# Fitting a nanobody to a DUF2147 domain-containing protein

How does a binder hold a surface made mostly of loops, where exposed backbone lies among charged, aromatic and aliphatic side chains? Covering nonpolar groups tends to pay, but every buried polar group gives up water and needs a new partner. This is the problem our target, a DUF2147 domain-containing protein from Nitrospirillum, poses for a nanobody.

Target sequence: MRRHPLPLFLPALFLLGATSAYADGQVLGRWTDNSPQRAPIGALEVTKDKITLGKVTYDVAPAGAFGTGTLYAVKGLNQKADPYGCGPTRKLTYMIIEPLPPDPSVNQEALLVIFYSGPTAPKPETIKTDFGVCGQHPFGRSK

Starting nanobody: EVQLVESGGGVVQPGGSLRLSCVASRITFGLGNMAWYRQTPGNQRDWLATINLFGATKYADSVKGRFTVSRDNAKNTVYLQMNSLRPEDTALYYCRDVDYDYWGQGTLVTVSS

All structures and changes in binding here are predictions, not measurements. Numbering is sequential along each chain and follows no antibody scheme. Each mutation is made in the binder and compared with the baseline, the best design so far.

## Trial 1: Asp101→Phe

Problem: What does Asp101→Phe do in CDR3, the binder's third binding loop?

Solution: It is predicted to be harmful. Aspartate has no lasting contact with the target, while phenylalanine rests against target Thr89. That added contact does not explain the loss. The starting design remains the baseline.

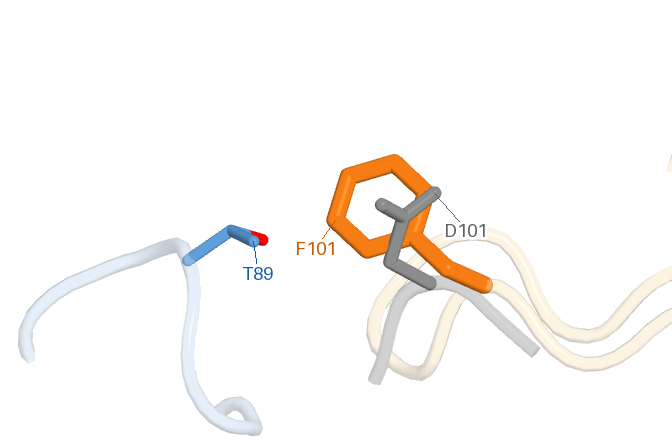
Asp101→Phe near target Thr89, with the old side chain in gray, the new one in orange and the target in blue. Here and below, any dashes link polar atoms that lie close in one sampled model; the discussion ignores those that don't recur across predictions.

## Trial 2: Asp99→Asn

Problem: What follows when Asp99→Asn removes a charge from CDR3?

Solution: The modelled interface improves. Aspartate forms a salt bridge with target Arg90 and a hydrogen bond from its own backbone to target Thr89. Asparagine keeps the Thr89 bond and hydrogen-bonds to Arg90. It also packs against target Cys86 and bonds to the target backbone at Thr89 and Cys134.

Nearby, the backbone of binder Val98 gains a bond to target Thr89, while binder Tyr100 loses its bond to target Gly85. An amide can donate hydrogen bonds as well as accept them, which probably suits this exposed backbone. Asn99 joins the baseline.

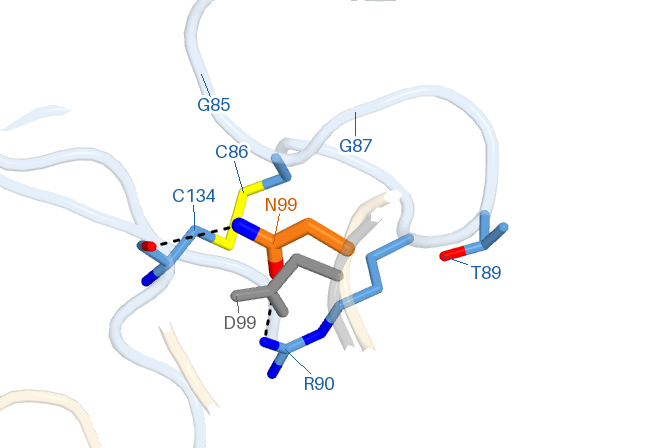
Asp99→Asn among target Cys86, Thr89, Arg90 and Cys134.

## Trial 3: Leu53→Gln

Problem: How does CDR2 respond to the polar side chain introduced by Leu53→Gln?

Solution: The result is a large predicted loss. Glutamine preserves leucine's packing against target Val133, Gly135 and Gln136 and adds hydrogen bonds to Gly135 and Gln136. However, binder Asn99 loses its backbone-to-backbone bond with target Thr89. The new bonds may not repay the cost of stripping water from the amide. Leu53 stays.

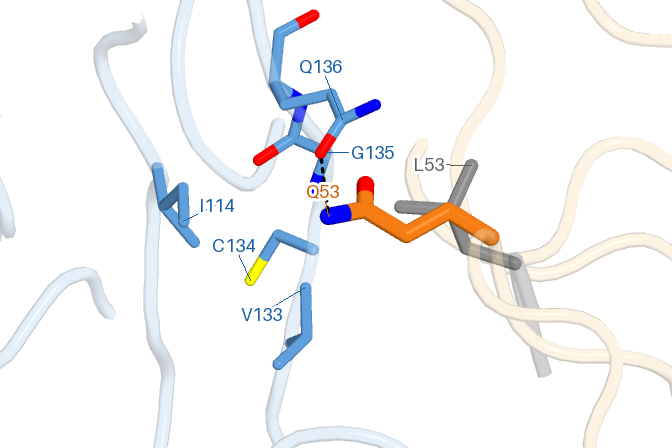
Leu53→Gln beside target Val133, Gly135 and Gln136.

## Trial 4: Phe54→Leu

Problem: What happens when Phe54→Leu makes an aromatic CDR2 position aliphatic?

Solution: The modelled interaction gets much weaker. Phenylalanine spans target Ile127, Lys128, Val133 and Gln136, whereas leucine reaches only Lys128. Binder Asn52 also loses its bond to target Lys128, and contacts gained elsewhere do not compensate. The broad ring appears to fill this patch in a way leucine cannot, and it is retained.

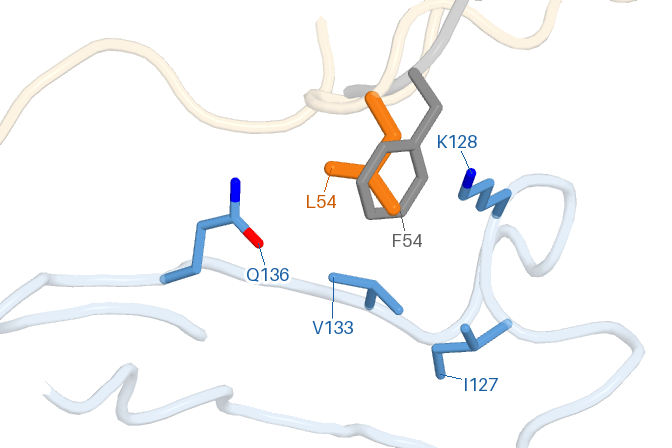
Phe54→Leu with target Ile127, Lys128, Val133 and Gln136.

## Trial 5: Lys58→Phe

Problem: How does Lys58→Phe fare at the end of CDR2?

Solution: The variant is predicted to bind far worse. Lysine lies against target Phe131, plausibly through its flexible hydrocarbon stem. With phenylalanine, the binder cannot be placed reliably on the target, so there are no new contacts to interpret. The baseline keeps Lys58.

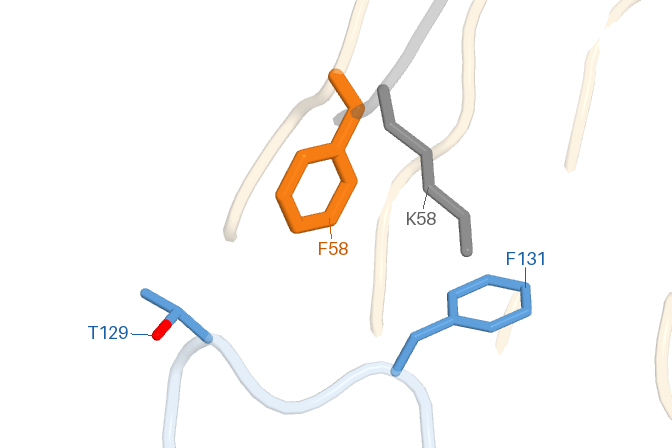
Lys58→Phe near target Thr129 and Phe131.

## Trial 6: Asn52→Lys

Problem: What is the effect of Asn52→Lys, which adds length and positive charge in CDR2?

Solution: It is predicted to be very harmful. Asparagine hydrogen-bonds to the target backbone at Lys128 and Asp130 and sits against target Phe131. The lysine variant has no dependable binding arrangement. Its side chain may be too long to reproduce these close contacts. Asn52 stays.

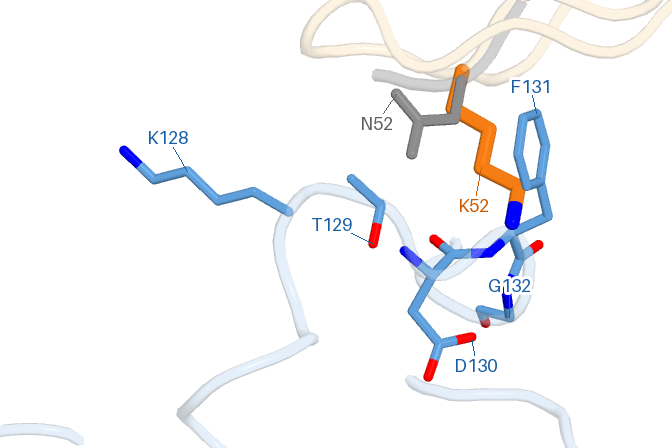
Asn52→Lys, overlaid on the baseline pose, near target Lys128, Asp130 and Phe131.

## Trial 7: Asn52→Asp

Problem: What about Asn52→Asp, which keeps nearly the same shape but adds negative charge?

Solution: This too gives a large predicted loss, and the binder's placement is again uncertain. Charged aspartate cannot donate side-chain hydrogen bonds to the target's backbone carbonyls. Together with lysine, it suggests that the loop around target Lys128 and Asp130 favors a short, neutral donor. The baseline is unchanged.

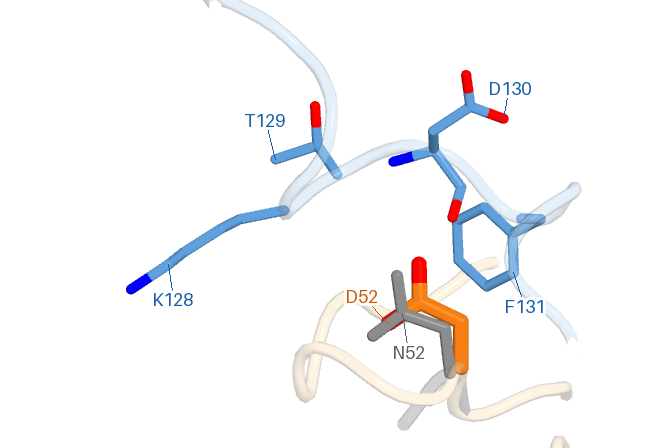
Asn52→Asp, overlaid on the baseline pose, beside target Lys128, Asp130 and Phe131.

## Trial 8: Asn99→Val

Problem: What does the nonpolar mutation Asn99→Val do in CDR3?

Solution: The modelled interface deteriorates sharply. Valine packs against target Cys86 and Cys134 and makes a backbone bond with target Gly87, but asparagine's hydrogen bonds to target Thr89, Arg90 and Cys134 vanish. Binder Val98 and Tyr100 lose contacts too. Packing seems a poor substitute for this polar network, and Asn99 is kept.

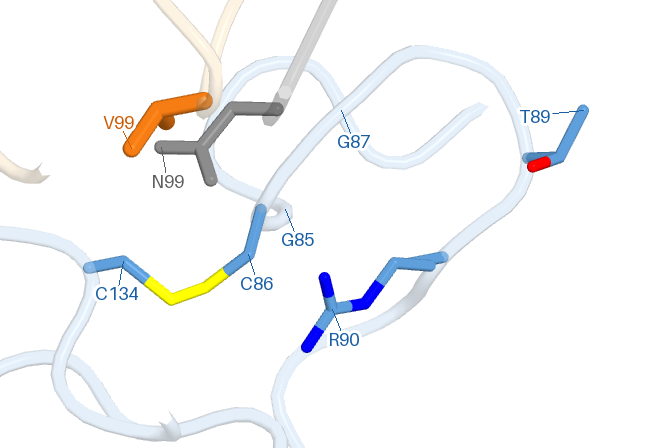
Asn99→Val among target Cys86, Gly87, Thr89, Arg90 and Cys134.

## Trial 9: Val98→Asp

Problem: How does Val98→Asp, which puts a negative charge in CDR3, affect the design?

Solution: It brings a predicted gain. Valine engages target Thr89 only through its own backbone. Aspartate keeps that bond, packs against target Arg90 and forms a salt bridge with it. Binder Leu53 and Tyr100 lose some contacts, but the charge pairing apparently outweighs this. With Asp98 carried into the baseline, the binder regains a salt bridge to the arginine while keeping its Asn99 network.

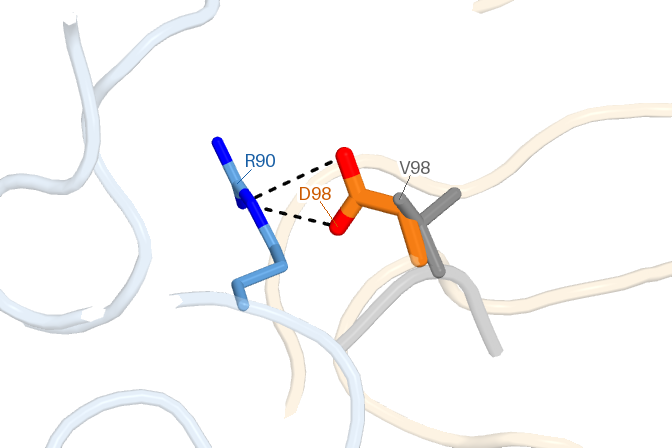
Val98→Asp beside target Arg90.

## Trial 10: Asn99→Trp

Problem: What comes of placing a large ring system in CDR3 with Asn99→Trp?

Solution: The design is predicted to bind much worse. Tryptophan covers target Tyr84, Gly85, Cys86 and Cys134 and bonds to the Gly85 backbone. Yet asparagine's hydrogen bonds are gone, as is the bond from binder Asp98 to target Thr89. As with valine, extra packing seems unable to replace them. Asn99 remains.

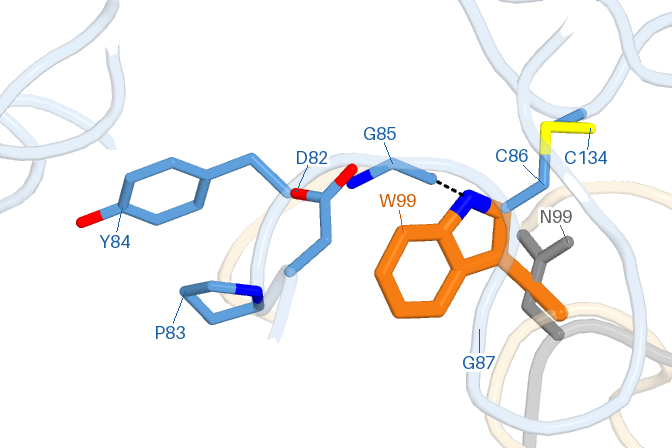
Asn99→Trp with target Tyr84, Gly85, Cys86 and Cys134.

## Trial 11: Phe29→Ser

Problem: What happens when Phe29→Ser makes a CDR1 side chain small and polar?

Solution: The mutation is predicted to be harmless, with no clear gain. Phenylalanine touches target Tyr84, Gly85, Cys86, Cys134 and His137. Serine retains only Tyr84, while binder Leu53 regains contact with target Gln136. The ring may contribute less than its wide footprint suggests. The baseline keeps Phe29.

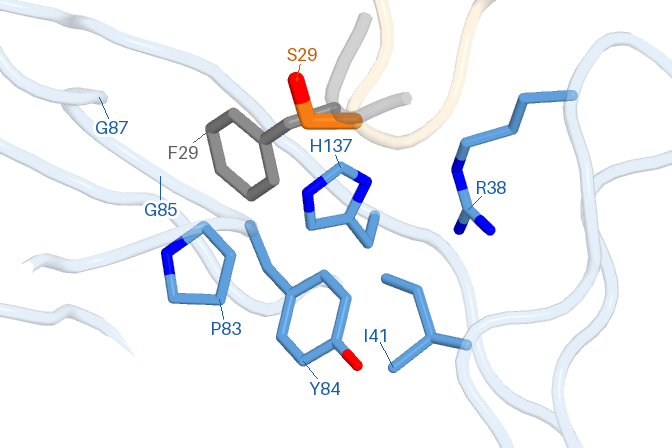
Phe29→Ser near target Tyr84, Gly85 and His137.

## Trial 12: Asp98→Thr

Problem: How does Asp98→Thr, exchanging a carboxylate for a hydroxyl in CDR3, turn out?

Solution: The modelled interaction gets weaker. Threonine preserves the backbone bond to target Thr89, but offers target Arg90 a hydrogen bond in place of the salt bridge and packing. Aspartate now outperforms both valine and threonine in the predictions, which points to charge as its advantage. Asp98 stays.

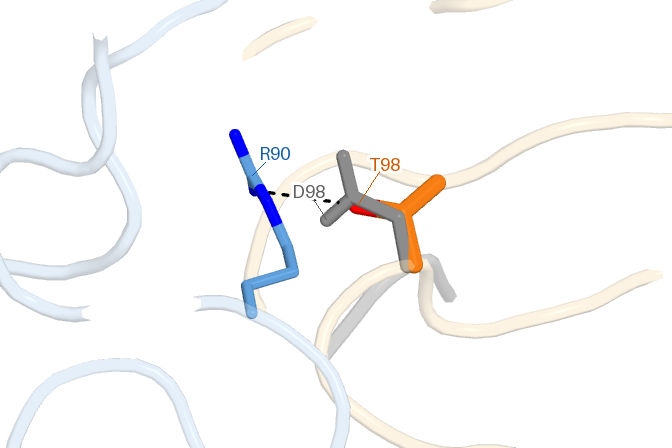
Asp98→Thr beside target Arg90.

## Trial 13: Phe29→Leu

Problem: What does an aliphatic side chain do in CDR1, with Phe29→Leu?

Solution: Predicted binding is about the same. Leucine holds on to target Tyr84 and His137 but gives up Gly85, Cys86 and Cys134, and binder Leu53 again picks up target Gln136. This supports the inference that the ring is dispensable, although Phe29 remains in the baseline.

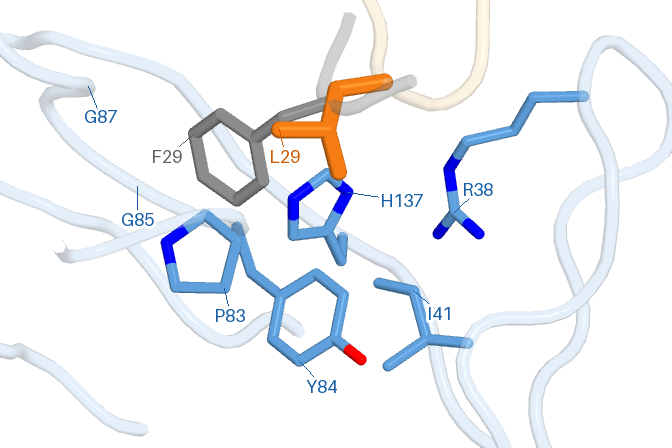
Phe29→Leu near target Tyr84, Gly85 and His137.

## Trial 14: Phe29→Val

Problem: And what does Phe29→Val do at the same position?

Solution: It causes a large predicted loss. Valine makes no persistent target contact. Despite some gains elsewhere, hydrogen bonds disappear between binder Asn52 and target Asp130 and between binder Asp98 and target Thr89. Small size alone cannot explain this, since serine is tolerated. Valine branches right next to the backbone, which may reshape CDR1 and shift the binder. The mutation is dropped.

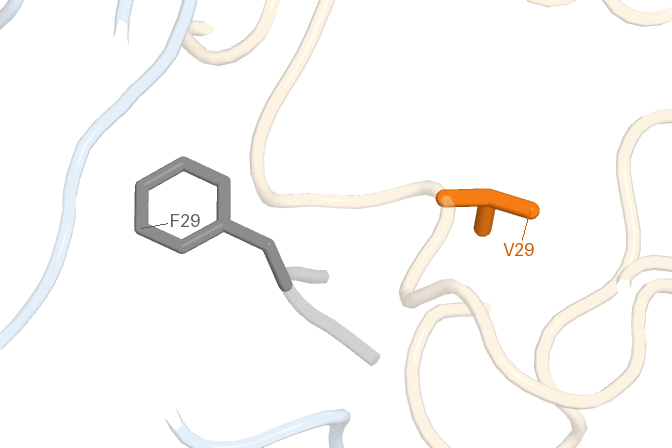
Phe29→Val, with the baseline binder overlaid on the new pose and no target residue near enough to draw.

## Trial 15: Leu53→Thr

Problem: How does the shorter, more polar side chain of Leu53→Thr fare in CDR2?

Solution: The modelled interface deteriorates. Leucine sits against target Val133 and Gly135, while threonine only grazes these and Gln136. Taken with glutamine, this suggests that the position needs both reach and nonpolar character. Leu53 is retained.

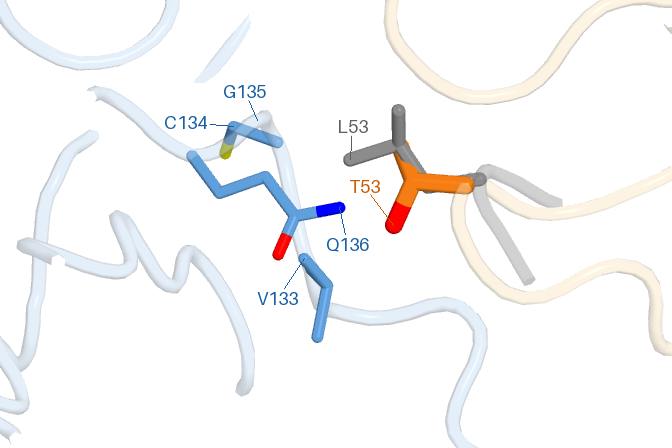
Leu53→Thr beside target Val133, Gly135 and Gln136.

## Trial 16: Ile51→Trp

Problem: What follows from enlarging a CDR2 side chain with Ile51→Trp?

Solution: The variant is predicted to bind worse. Isoleucine just brushes target Phe131, and tryptophan finds no stable target contact, though binder Asn33 gains a bond to target Val133. These contacts do not explain the loss; the bulk might disturb the nanobody's own packing. Ile51 stays.

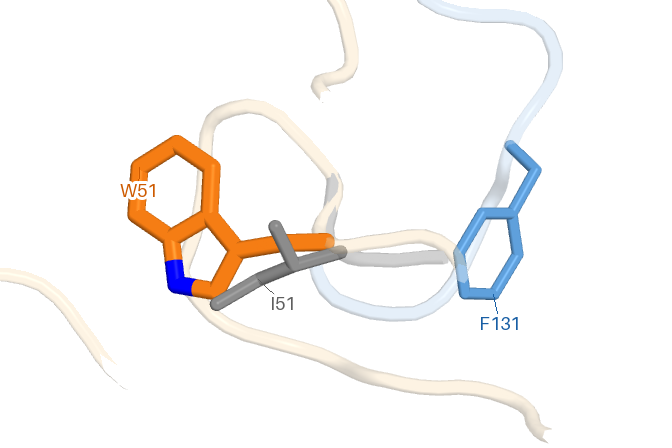
Ile51→Trp near target Phe131.

## Trial 17: Gly32→Phe

Problem: What happens when Gly32→Phe adds a ring where CDR1 has no side chain?

Solution: It is predicted to be very harmful. Either residue makes only glancing contact with target Cys134, and binder Tyr100 gains contacts with target Pro83 and Gly87, so the interface offers no clear cause. The loop may depend on glycine's small size or backbone freedom. Gly32 is kept.

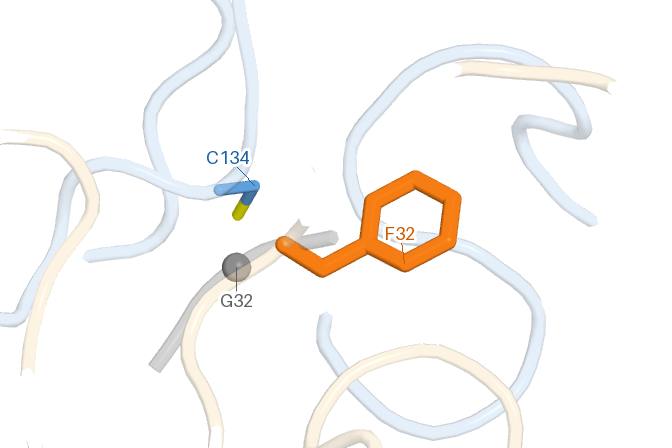
Gly32→Phe near target Cys134.

## Trial 18: Asn99→Val

Problem: How does Asn99→Val behave now that its binder neighbor is Asp98?

Solution: Once more, the modelled interaction gets much weaker. Valine rests against target Cys86 and Cys134 without asparagine's hydrogen bonds, and binder Asp98 loses its backbone bond to target Thr89. New contacts from binder Tyr100 to target Gly85 and Gly87 do not make up the difference. The preference for Asn99 holds with either neighbor, and the baseline stands.

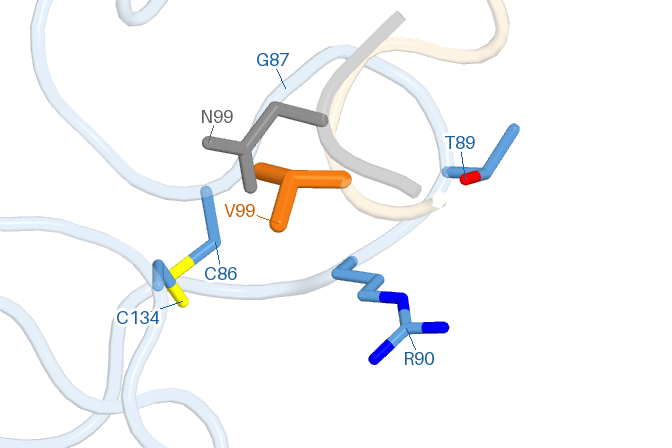
Asn99→Val with target Cys86, Thr89, Arg90 and Cys134.

## What this target wants from a binder

The best design carries Val98→Asp + Asp99→Asn. It is predicted to bind far better than the starting nanobody, and its interface is modelled with confidence.

Final sequence: EVQLVESGGGVVQPGGSLRLSCVASRITFGLGNMAWYRQTPGNQRDWLATINLFGATKYADSVKGRFTVSRDNAKNTVYLQMNSLRPEDTALYYCRDDNYDYWGQGTLVTVSS

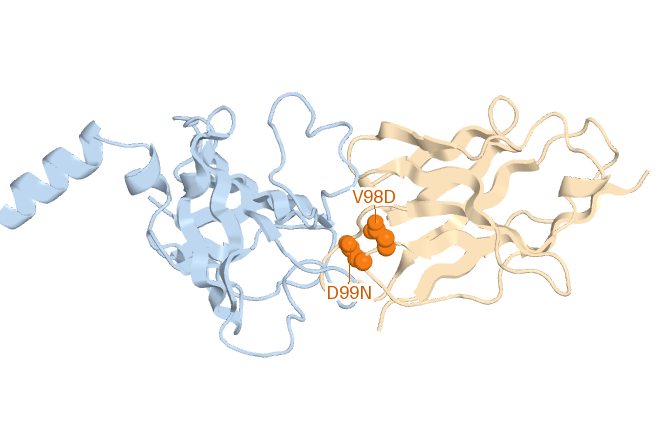
The final complex, with the target in pale blue, the binder in pale orange, and binder Asp98 and Asn99 as orange spheres.

In the binder's CDR3, the predictions favor a division of labor. Asp98 supplies negative charge for target Arg90, while Asn99 supplies a neutral amide within a hydrogen-bond network involving target Thr89, Arg90 and Cys134.

In CDR2, they favor the short, neutral Asn52 against the target backbone, the nonpolar Leu53 against target Val133 and Gly135, and the aromatic Phe54 across the patch around target Ile127. They also favor keeping binder Lys58 against target Phe131. In CDR1, position 29 is more permissive, accepting phenylalanine, leucine or serine.

The predictions argue against valine at binder position 29, added bulk at 32 or 51, charge at 52, polar replacements at 53 and hydrophobic ones at 99. Several variants gain packing or hydrogen bonds and are still predicted to bind worse, so weigh each new contact against the interactions it displaces.